Designing a minibinder against a DUF192 domain-containing protein

The target is a DUF192 domain-containing protein from the Cyanobacteriota/Melainabacteria group.

Target sequence: MSRNNKNATVRLFALVAIGMTALISQSGISGISDAGKVDAKMPMARVGKDNIVTLEVATTEAEIQRGLMQRTSLGKDAGMVFIFNPPRAVNFWMFNCLMPLDMLFIKNGKIVRIFEHVPPCKSPNPQDCPTYPSGPGVDVTHVIEVNAGYAKAHDLKVGDPVSFETP

Starting binder sequence: QSPIGLGSITPDQAEEALAELREEAKDPAARAFVINVLQGVIARINVEGPDRERALRLRAEAQELIDELRALLQ

This is the structural model for those sequences.
């Protein structure tokens, strides 16, 4: 079984619009979606000058704790956005992740911290996994995770703008 | 990838996650994955904060749910 949960995931569709995902409480689990065009459930972010990333969304605590666990790949310009409202200090980690990622920490529409090429943590013991903090006193509004190497390939830097759009 | 490291979620956040995960675990196909997520939640609950007694109870509840789900999966 995959994280798609019986693979369905979620959301909101058709009547099942929401229920199809088989789980009433996972209303926030983003997934795919495609048929969709304007896929309002997959927001895009413009990162830096003109880089567009299509994002799965994590907003509930269960979604945030799940993150990209067990994921083996992401599309080239795909990722996940974690949304914190209210903003909060965070300490990311790679427990149960299977692929390396870049992490972009965002406050006030700007990148405030970047961790590049963060390795997966495959230890069965969560206490073995390193953490990647937003930093003392830094409450972030979003974190974006994308393929490892993305930030370098697009010359992303702390201070670069980030804006979110619904397609 | 999980956004909150060790000791960094509040009892309210842990309670919300646990409630959602318990509901997801009603689907037998999700149970193994829910166990993985619960292990992360247990590791992250801040038990050194002002609401320590409640945090410890929530950690124990999460572990009980793991044990229940493991028994169902046997």
């Amino acid at each position: 079984m995959s994280r798609n949960n019986k693979n369905a995931t979620v959301r909101l569709f058709a009547l099942v619009a929401i229920g199809m995902t088989a789980l009433i409480s996972q209303s926030g689990i983003s997934g795919i979606s495609d048929a969709g065009k304007v896929d309002a459930k997959m927001p895009m972010a413009r990162v830096g000058k003109d880089n567009i990333v299509t994002l799965e969304v994590a907003t509930t605590e269960a979604e945030i704790q799940r993150g990209l666990m067990q994921r083996t790949s992401l599309g080239k310009d795909a990722g996940m956005v974690f949304i914190f409202n209210p903003p909060r200090a965070v300490n990311f980690w790679m427990f149960n992740c299977l692929m390396p990622l870049d992490m972009l920490f965002i406050k006030n529409g700007k990148i405030v911290r970047i961790f590049e090429h963060v390795p997966p943590c495959k230890s069965p013991n969560p206490q073995d996994c390193p953490t990647y903090p937003s930093g003392p006193g830094v409450d972030v509004t979003h974190v974006i995770e994308v393929n490892a190497g993305y930030a370098k390939a697009h010359d992303l830097k702390v201070g670069d703008p980030v804006s979110f759009e619904t397609p | 990838q999980s956004p909150i490291g060790l000791g960094s979620i509040t009892p309210d956040q842990a309670e919300e996650a646990l409630a959602e995960l318990r509901e997801e675990a009603k689907d037998p196909a999700a149970r193994a994955f829910v166990i993985n997520v619960l292990q992360g939640v247990i590791a992250r609950i801040n038990v050194e904060g002002p609401d320590r007694e409640r945090a410890l109870r929530l950690r124990a509840e999460a572990q009980e749910l793991i044990d229940e789900l493991r028994a169902l999966l046997q």

All structures and outcomes here are computed predictions, plausible but untested by experiment.

What happens on changing the binder's alanine 17 to phenylalanine? Predicted affinity falls sharply against the starting sequence, which remains the working design. Ala17, in the first helix, lies against the target's Glu61, whereas the Phe17 candidate finds no reliable placement. The ring probably needs more room than this spot allows.

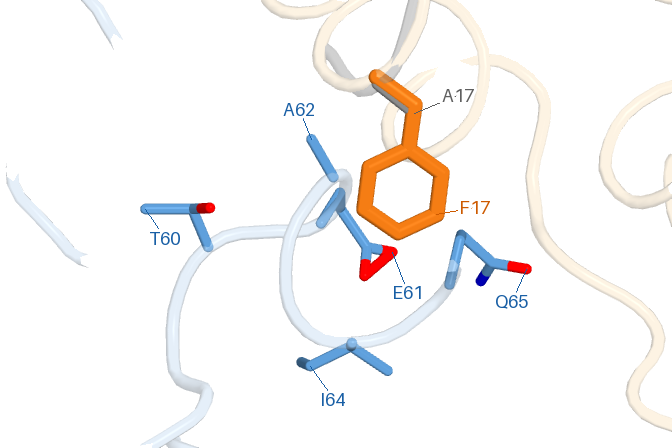
Alanine 17 to phenylalanine, overlaid on the earlier pose near Glu61 and Ala62, with the old side chain gray, the new one orange and target residues blue. Throughout, dashed lines are the polar contacts of just the one model drawn; the discussion ignores those that don't recur across predictions.

What about isoleucine 4 to phenylalanine, in the binder's N-terminal loop? Predicted affinity holds level, and Ile4 stays. It has no lasting contact, while Phe4, in a shifted pose, rests on the target's Thr131 and makes a backbone hydrogen bond to it. New contacts need not bring a gain.

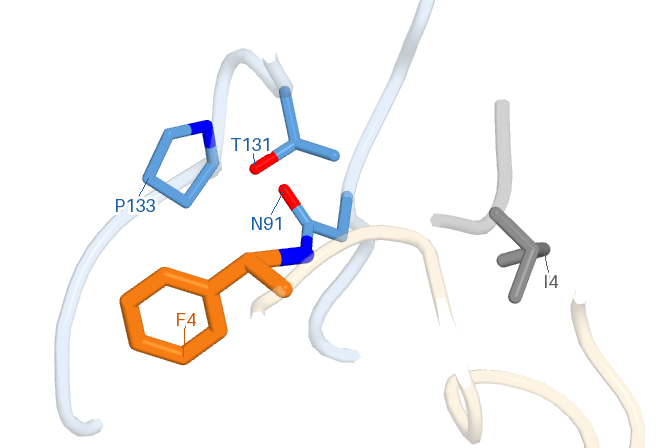
Isoleucine 4 to phenylalanine near the target's Asn91, Thr131 and Pro133, with the old binder overlaid on the new pose.

How do proline 3 to glycine, isoleucine 4 to leucine and alanine 30 to serine fare together? The predicted effect is neutral, and none is kept. Pro3 only grazes the target's Asn91, Gly3 loses that touch, and the other two positions have no stable contact before or after.

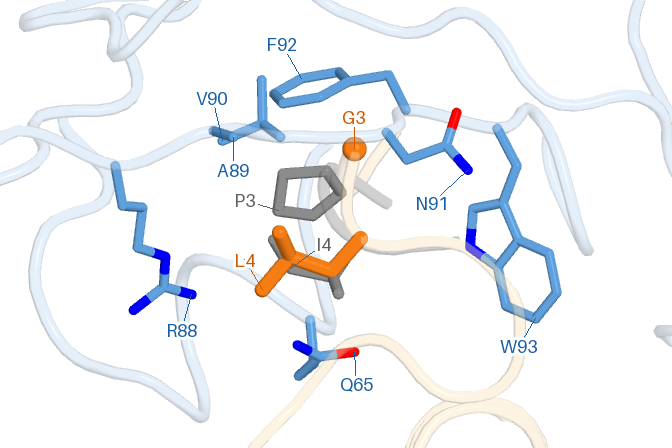
Proline 3 to glycine and isoleucine 4 to leucine, with the target's Arg88, Asn91 and Trp93.

Does changing leucine 6 to lysine matter? Predicted affinity hardly moves, so the working design stands. Leu6 brushes the target's Thr131, and after a shift in pose Lys6 brushes Asn91 as well. Such glancing contact seems to give the new charge little to do.

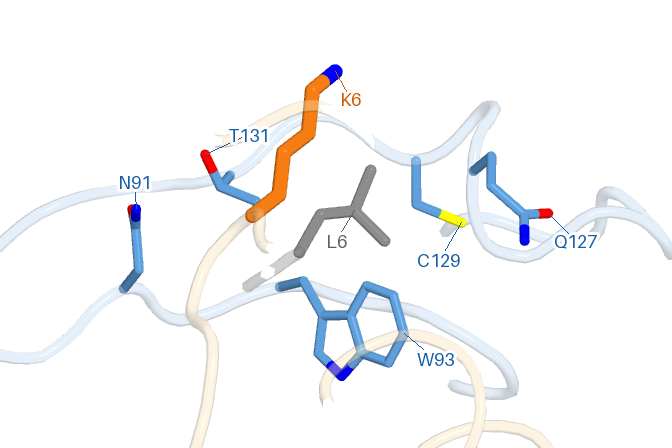
Leucine 6 to lysine, near the target's Asn91 and Thr131.

And proline 3 to leucine on its own? The predicted effect is negative, and Pro3 stays. The pose moves and the faint contact with the target's Asn91 disappears. The glycine candidate loses it too without penalty, so the contacts do not explain this fall.

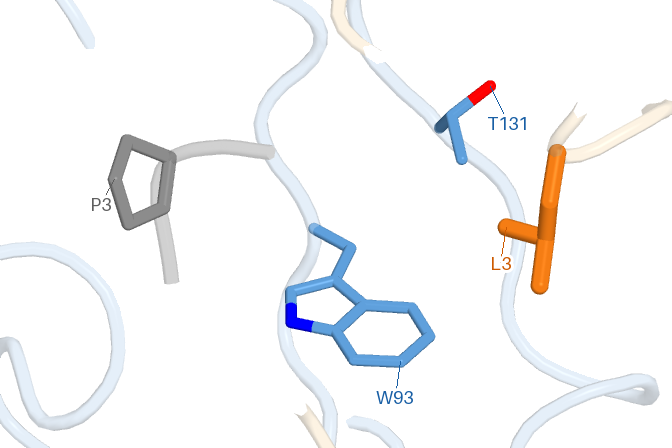
Proline 3 to leucine near the target's Trp93 and Thr131, with the old binder overlaid on the new pose.

What follows from glutamate 20 to tryptophan, in the first helix? Predicted affinity drops steeply, and the candidate is set aside. Glu20 packs against the target's Thr60 and Ala62, hydrogen bonding to Thr60 and to the backbone of Ala62. With Trp20, no convincing complex emerges. A carboxylate suits the start of a target helix, where backbone amides often lack partners, and an indole cannot accept those bonds.

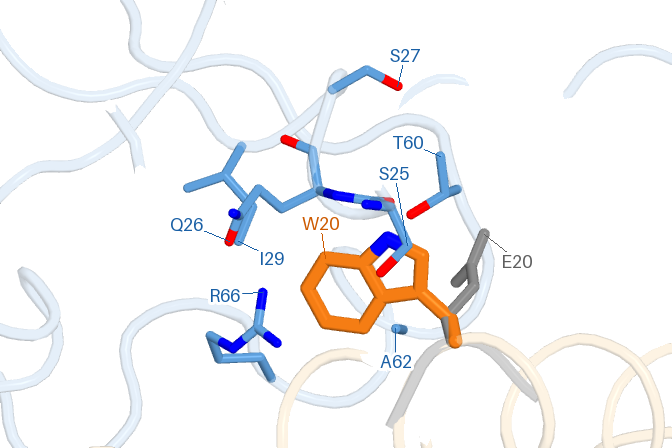
Glutamate 20 to tryptophan, overlaid on the earlier pose near the target's Thr60, Ala62 and Arg66.

How does the second helix respond to glutamine 39 to glycine? The predicted effect is strongly negative, so Gln39 remains. It lies against the target's Phe95, while Gly39 only skims Phe95 and Pro126. The shifted pose adds a backbone hydrogen bond from the binder's Gly5 to the target's Asn91, but lost packing, and perhaps glycine's weakening of the helix, appears to outweigh it.

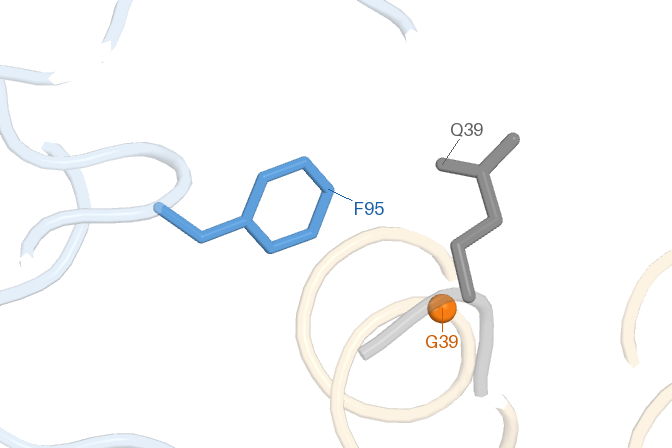
Glutamine 39 to glycine, beside the target's Phe95.

Further along that helix, what does arginine 44 to tyrosine do? Predicted affinity falls a long way, and the substitution is dropped. Arg44 packs against the target's Trp93, but the Tyr44 candidate has no dependable pose. A flexible, positive side chain may suit the electron-rich indole better than a rigid ring does.

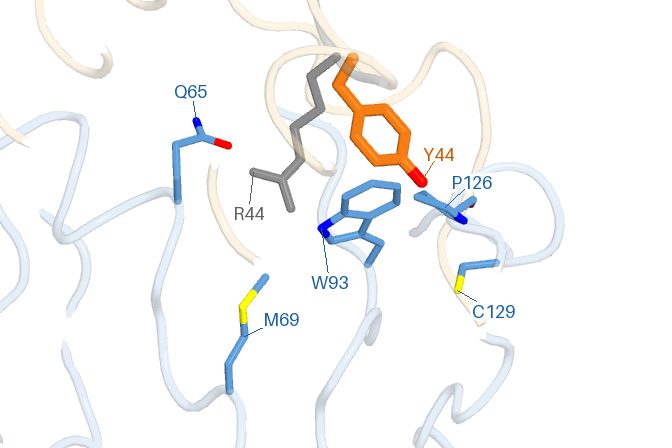
Arginine 44 to tyrosine, overlaid on the earlier pose near the target's Trp93 and Pro126.

What comes of asparagine 36 to aspartate, also in the second helix? Predicted affinity rises, and this becomes the working design. Asn36 merely brushes the target's Met69, Gln70, Phe95 and Asn96. In an adjusted pose, Asp36 hydrogen bonds to Gln70, packs against Asn96 and makes a backbone hydrogen bond with it. The carboxylate is similar in size but a stronger acceptor, which plausibly suits these polar loop residues.

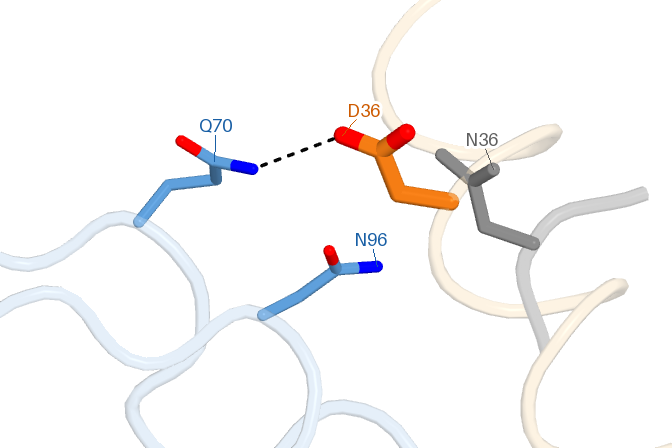
Asparagine 36 to aspartate, with the target's Gln70 and Asn96.

What is the effect of glutamate 20 to isoleucine? Predicted affinity is far lower, and Glu20 is retained. Isoleucine cannot reproduce the side-chain hydrogen bonds to the target's Thr60 and Ala62, and the candidate has no trustworthy placement. With a smaller hydrophobic residue faring like tryptophan, lost polar bonding is a likelier cause than bulk alone.

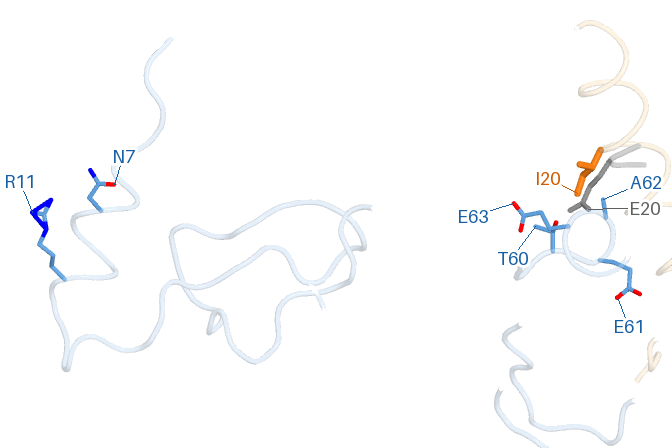
Glutamate 20 to isoleucine, near the target's Thr60, Glu61 and Ala62.

What if the N-terminal loop takes serine 2 to proline, isoleucine 4 to leucine and leucine 6 to arginine? The predicted effect is positive, and all three join Asp36 in the working design. None of these positions has a lasting contact beforehand, and afterwards only Arg6 does, through a backbone hydrogen bond to the target's Asn91. The loop may sit more favorably, but no single substitution can take the credit.

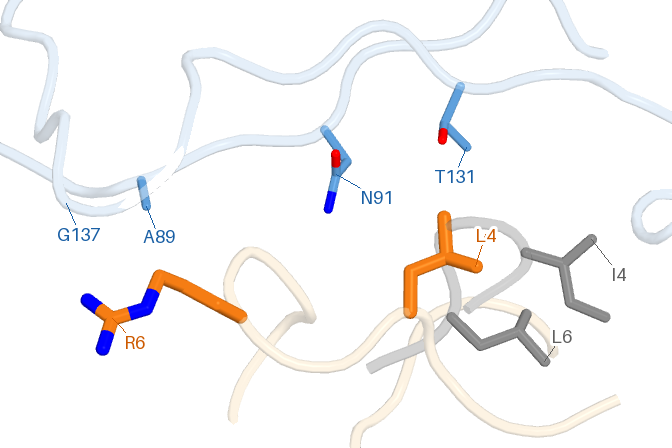
Leucine 6 to arginine and isoleucine 4 to leucine near the target's Asn91 and Thr131, with the old binder overlaid on the new pose.

Back in the first helix, how does glutamine 13 to arginine fare? Predicted affinity is about unchanged, and Gln13 stays. Both residues pack against the target's Glu61. Arg13 adds a salt bridge to it but also presses against the target's positive Arg88, so attraction and repulsion may cancel. The shifted pose also brings the binder's Arg6 onto the target's Gln127, and its Ile9 onto Gln65, without net benefit.

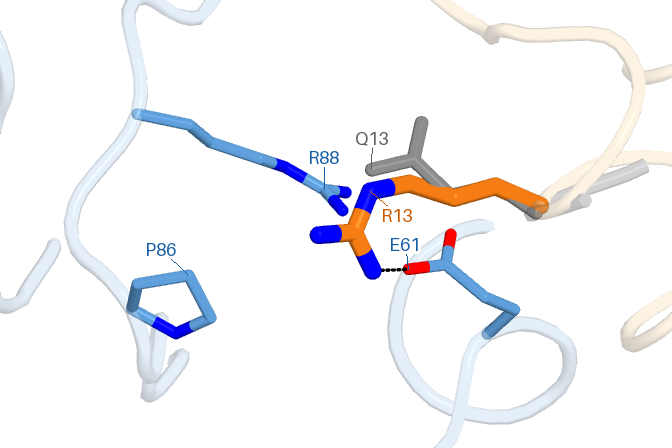
Glutamine 13 to arginine, with the target's Glu61 and Arg88.

What results from combining glutamine 13 to histidine, glutamate 24 to tyrosine and aspartate 36 to tryptophan? Predicted affinity falls heavily, and none is adopted. His13 keeps the packing against the target's Glu61 and gains a hydrogen bond to Arg88. However, Tyr24 trades a salt bridge with the target's Arg66 for contact with Ile18, and Trp36 lies against Gln70 and Asn96 without the hydrogen bond to Gln70. The altered pose also puts the binder's Glu16 near the like-charged Glu61. The lost polar bonds are plausible causes, though their shares cannot be separated.

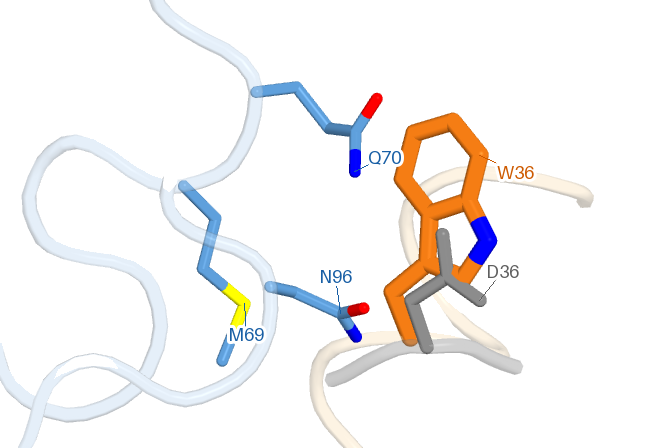
Aspartate 36 to tryptophan, with the target's Met69, Gln70 and Asn96.

How about glutamate 16 to arginine, glutamate 23 to histidine and arginine 44 to tryptophan? The predicted effect is large and negative, leaving the working design as it is. Arg16 loosens the packing against the target's Glu61 despite their opposite charges, and position 23 has no stable contact either way. Trp44 touches the target's Asn91, Trp93 and Thr131 but lacks the hydrogen bond that Arg44 now makes to the Asn91 backbone. As the pose moves, the binder's Ala43 also leaves the target's Pro126. This echoes the tyrosine result at 44, without isolating the cause.

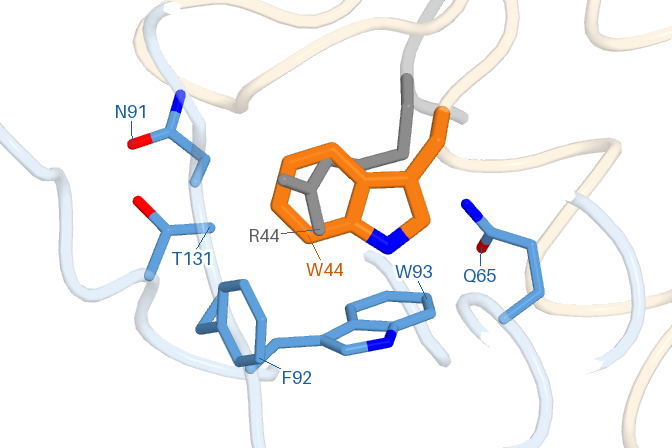
Arginine 44 to tryptophan, near the target's Asn91, Trp93 and Thr131.

What does phenylalanine 33 to aspartate do in the second helix? Predicted affinity rises, and Asp33 enters the working design. Phe33 packs against the target's Arg66, Met69 and Gln70, whereas Asp33 holds no steady contact in the new pose. The contacts do not account for the gain, though removing the ring may let the helix settle better.

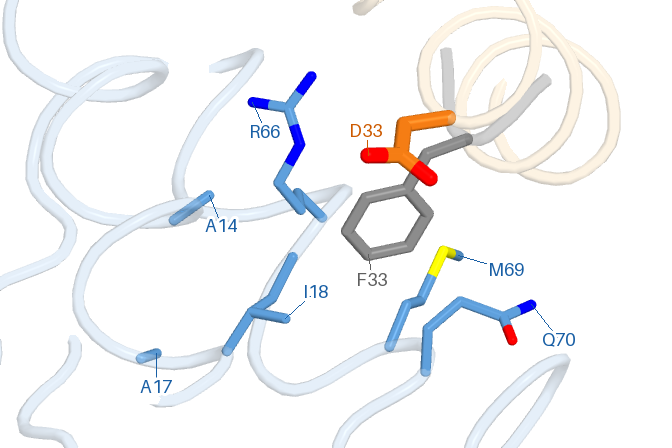
Phenylalanine 33 to aspartate, near the target's Arg66, Met69 and Gln70.

One turn along, what happens with valine 37 to phenylalanine? Predicted affinity plunges, so Val37 stays. Valine fits against Gln65 and Arg66 in the target's helix, while the Phe37 candidate cannot be placed with confidence. Crowding is the likely reason.

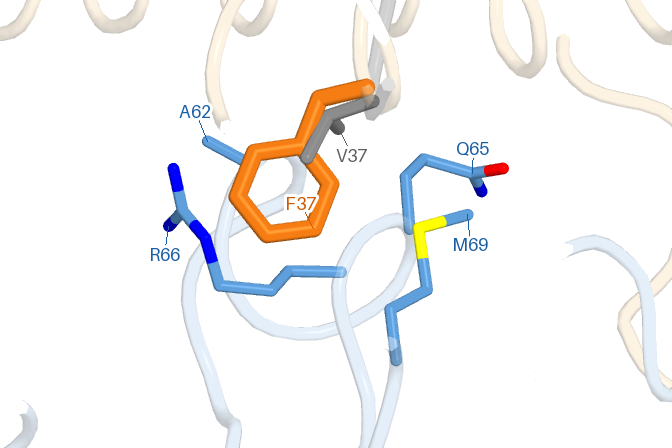
Valine 37 to phenylalanine, overlaid on the earlier pose near the target's Gln65 and Arg66.

How do alanine 17 to valine, glutamate 24 to threonine and alanine 29 to tryptophan act together? The predicted effect is strongly negative, and all are discarded. Val17 touches the target's Ala62 as well as Glu61, Thr24 gives up the Arg66 salt bridge for contact with the target's Phe13, and position 29 still has no stable contact. In the shifted pose the binder's Asp33 pairs with Arg66, but its Glu20 loses the bond to the Ala62 backbone and nears the target's negative Glu63. Disturbing both glutamates may explain the fall, though no one substitution can be blamed.

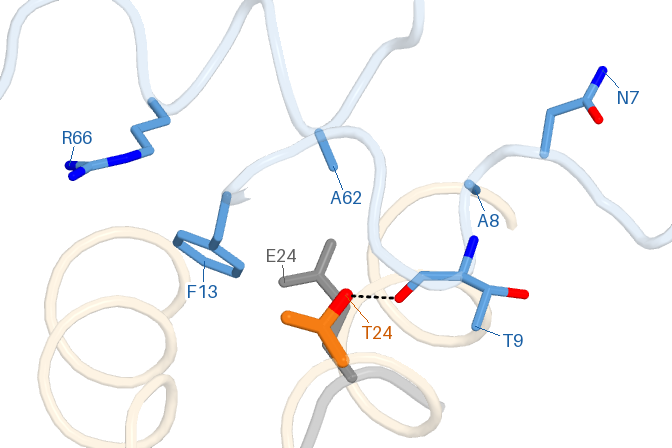
Glutamate 24 to threonine, near the target's Phe13, Ala62 and Arg66.

The best design carries Pro2, Leu4, Arg6, Asp33 and Asp36. Its modelled interface is confident, and its predicted affinity is far above that of the start.

Final binder sequence: QPPLGRGSITPDQAEEALAELREEAKDPAARADVIDVLQGVIARINVEGPDRERALRLRAEAQELIDELRALLQ

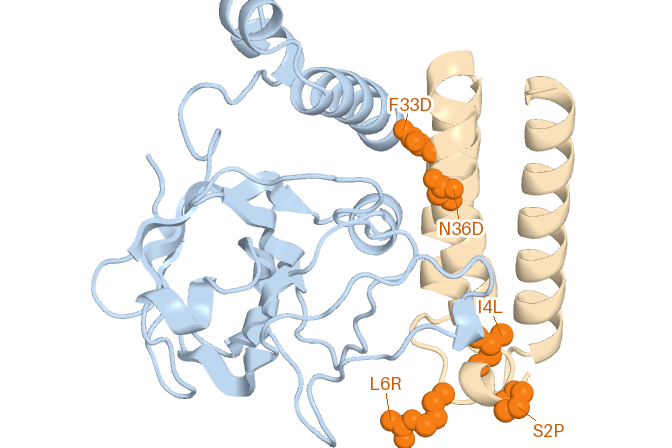
The final complex, with the target pale blue, the binder pale orange and side chains that differ from the start as orange spheres.

In the binder's first helix, the predictions favor Glu20 hydrogen bonding to the target's Thr60 and Ala62 backbone, and a small Ala17 against Glu61. They also support Glu24 paired with Arg66, although it is only ever changed alongside other residues. The binder's Gln13, Glu16 and Leu21 complete this face against the target's Glu61 and Ala62.

In the second helix, they favor aspartate at 36 for the target's Gln70 and Asn96, compact Val37 against Gln65 and Arg66, Gln39 against Phe95, and Arg44 against Trp93 and the Asn91 backbone. The binder's Val41 and Ala43 add packing, and aspartate is preferred to phenylalanine at 33. The N-terminal loop is more tolerant, with Pro2, Leu4 and Arg6 favored as a set. The predictions argue against aromatic rings at binder positions 17, 37 and 44, hydrophobic replacements for Glu20, glycine at 39 and leucine at 3.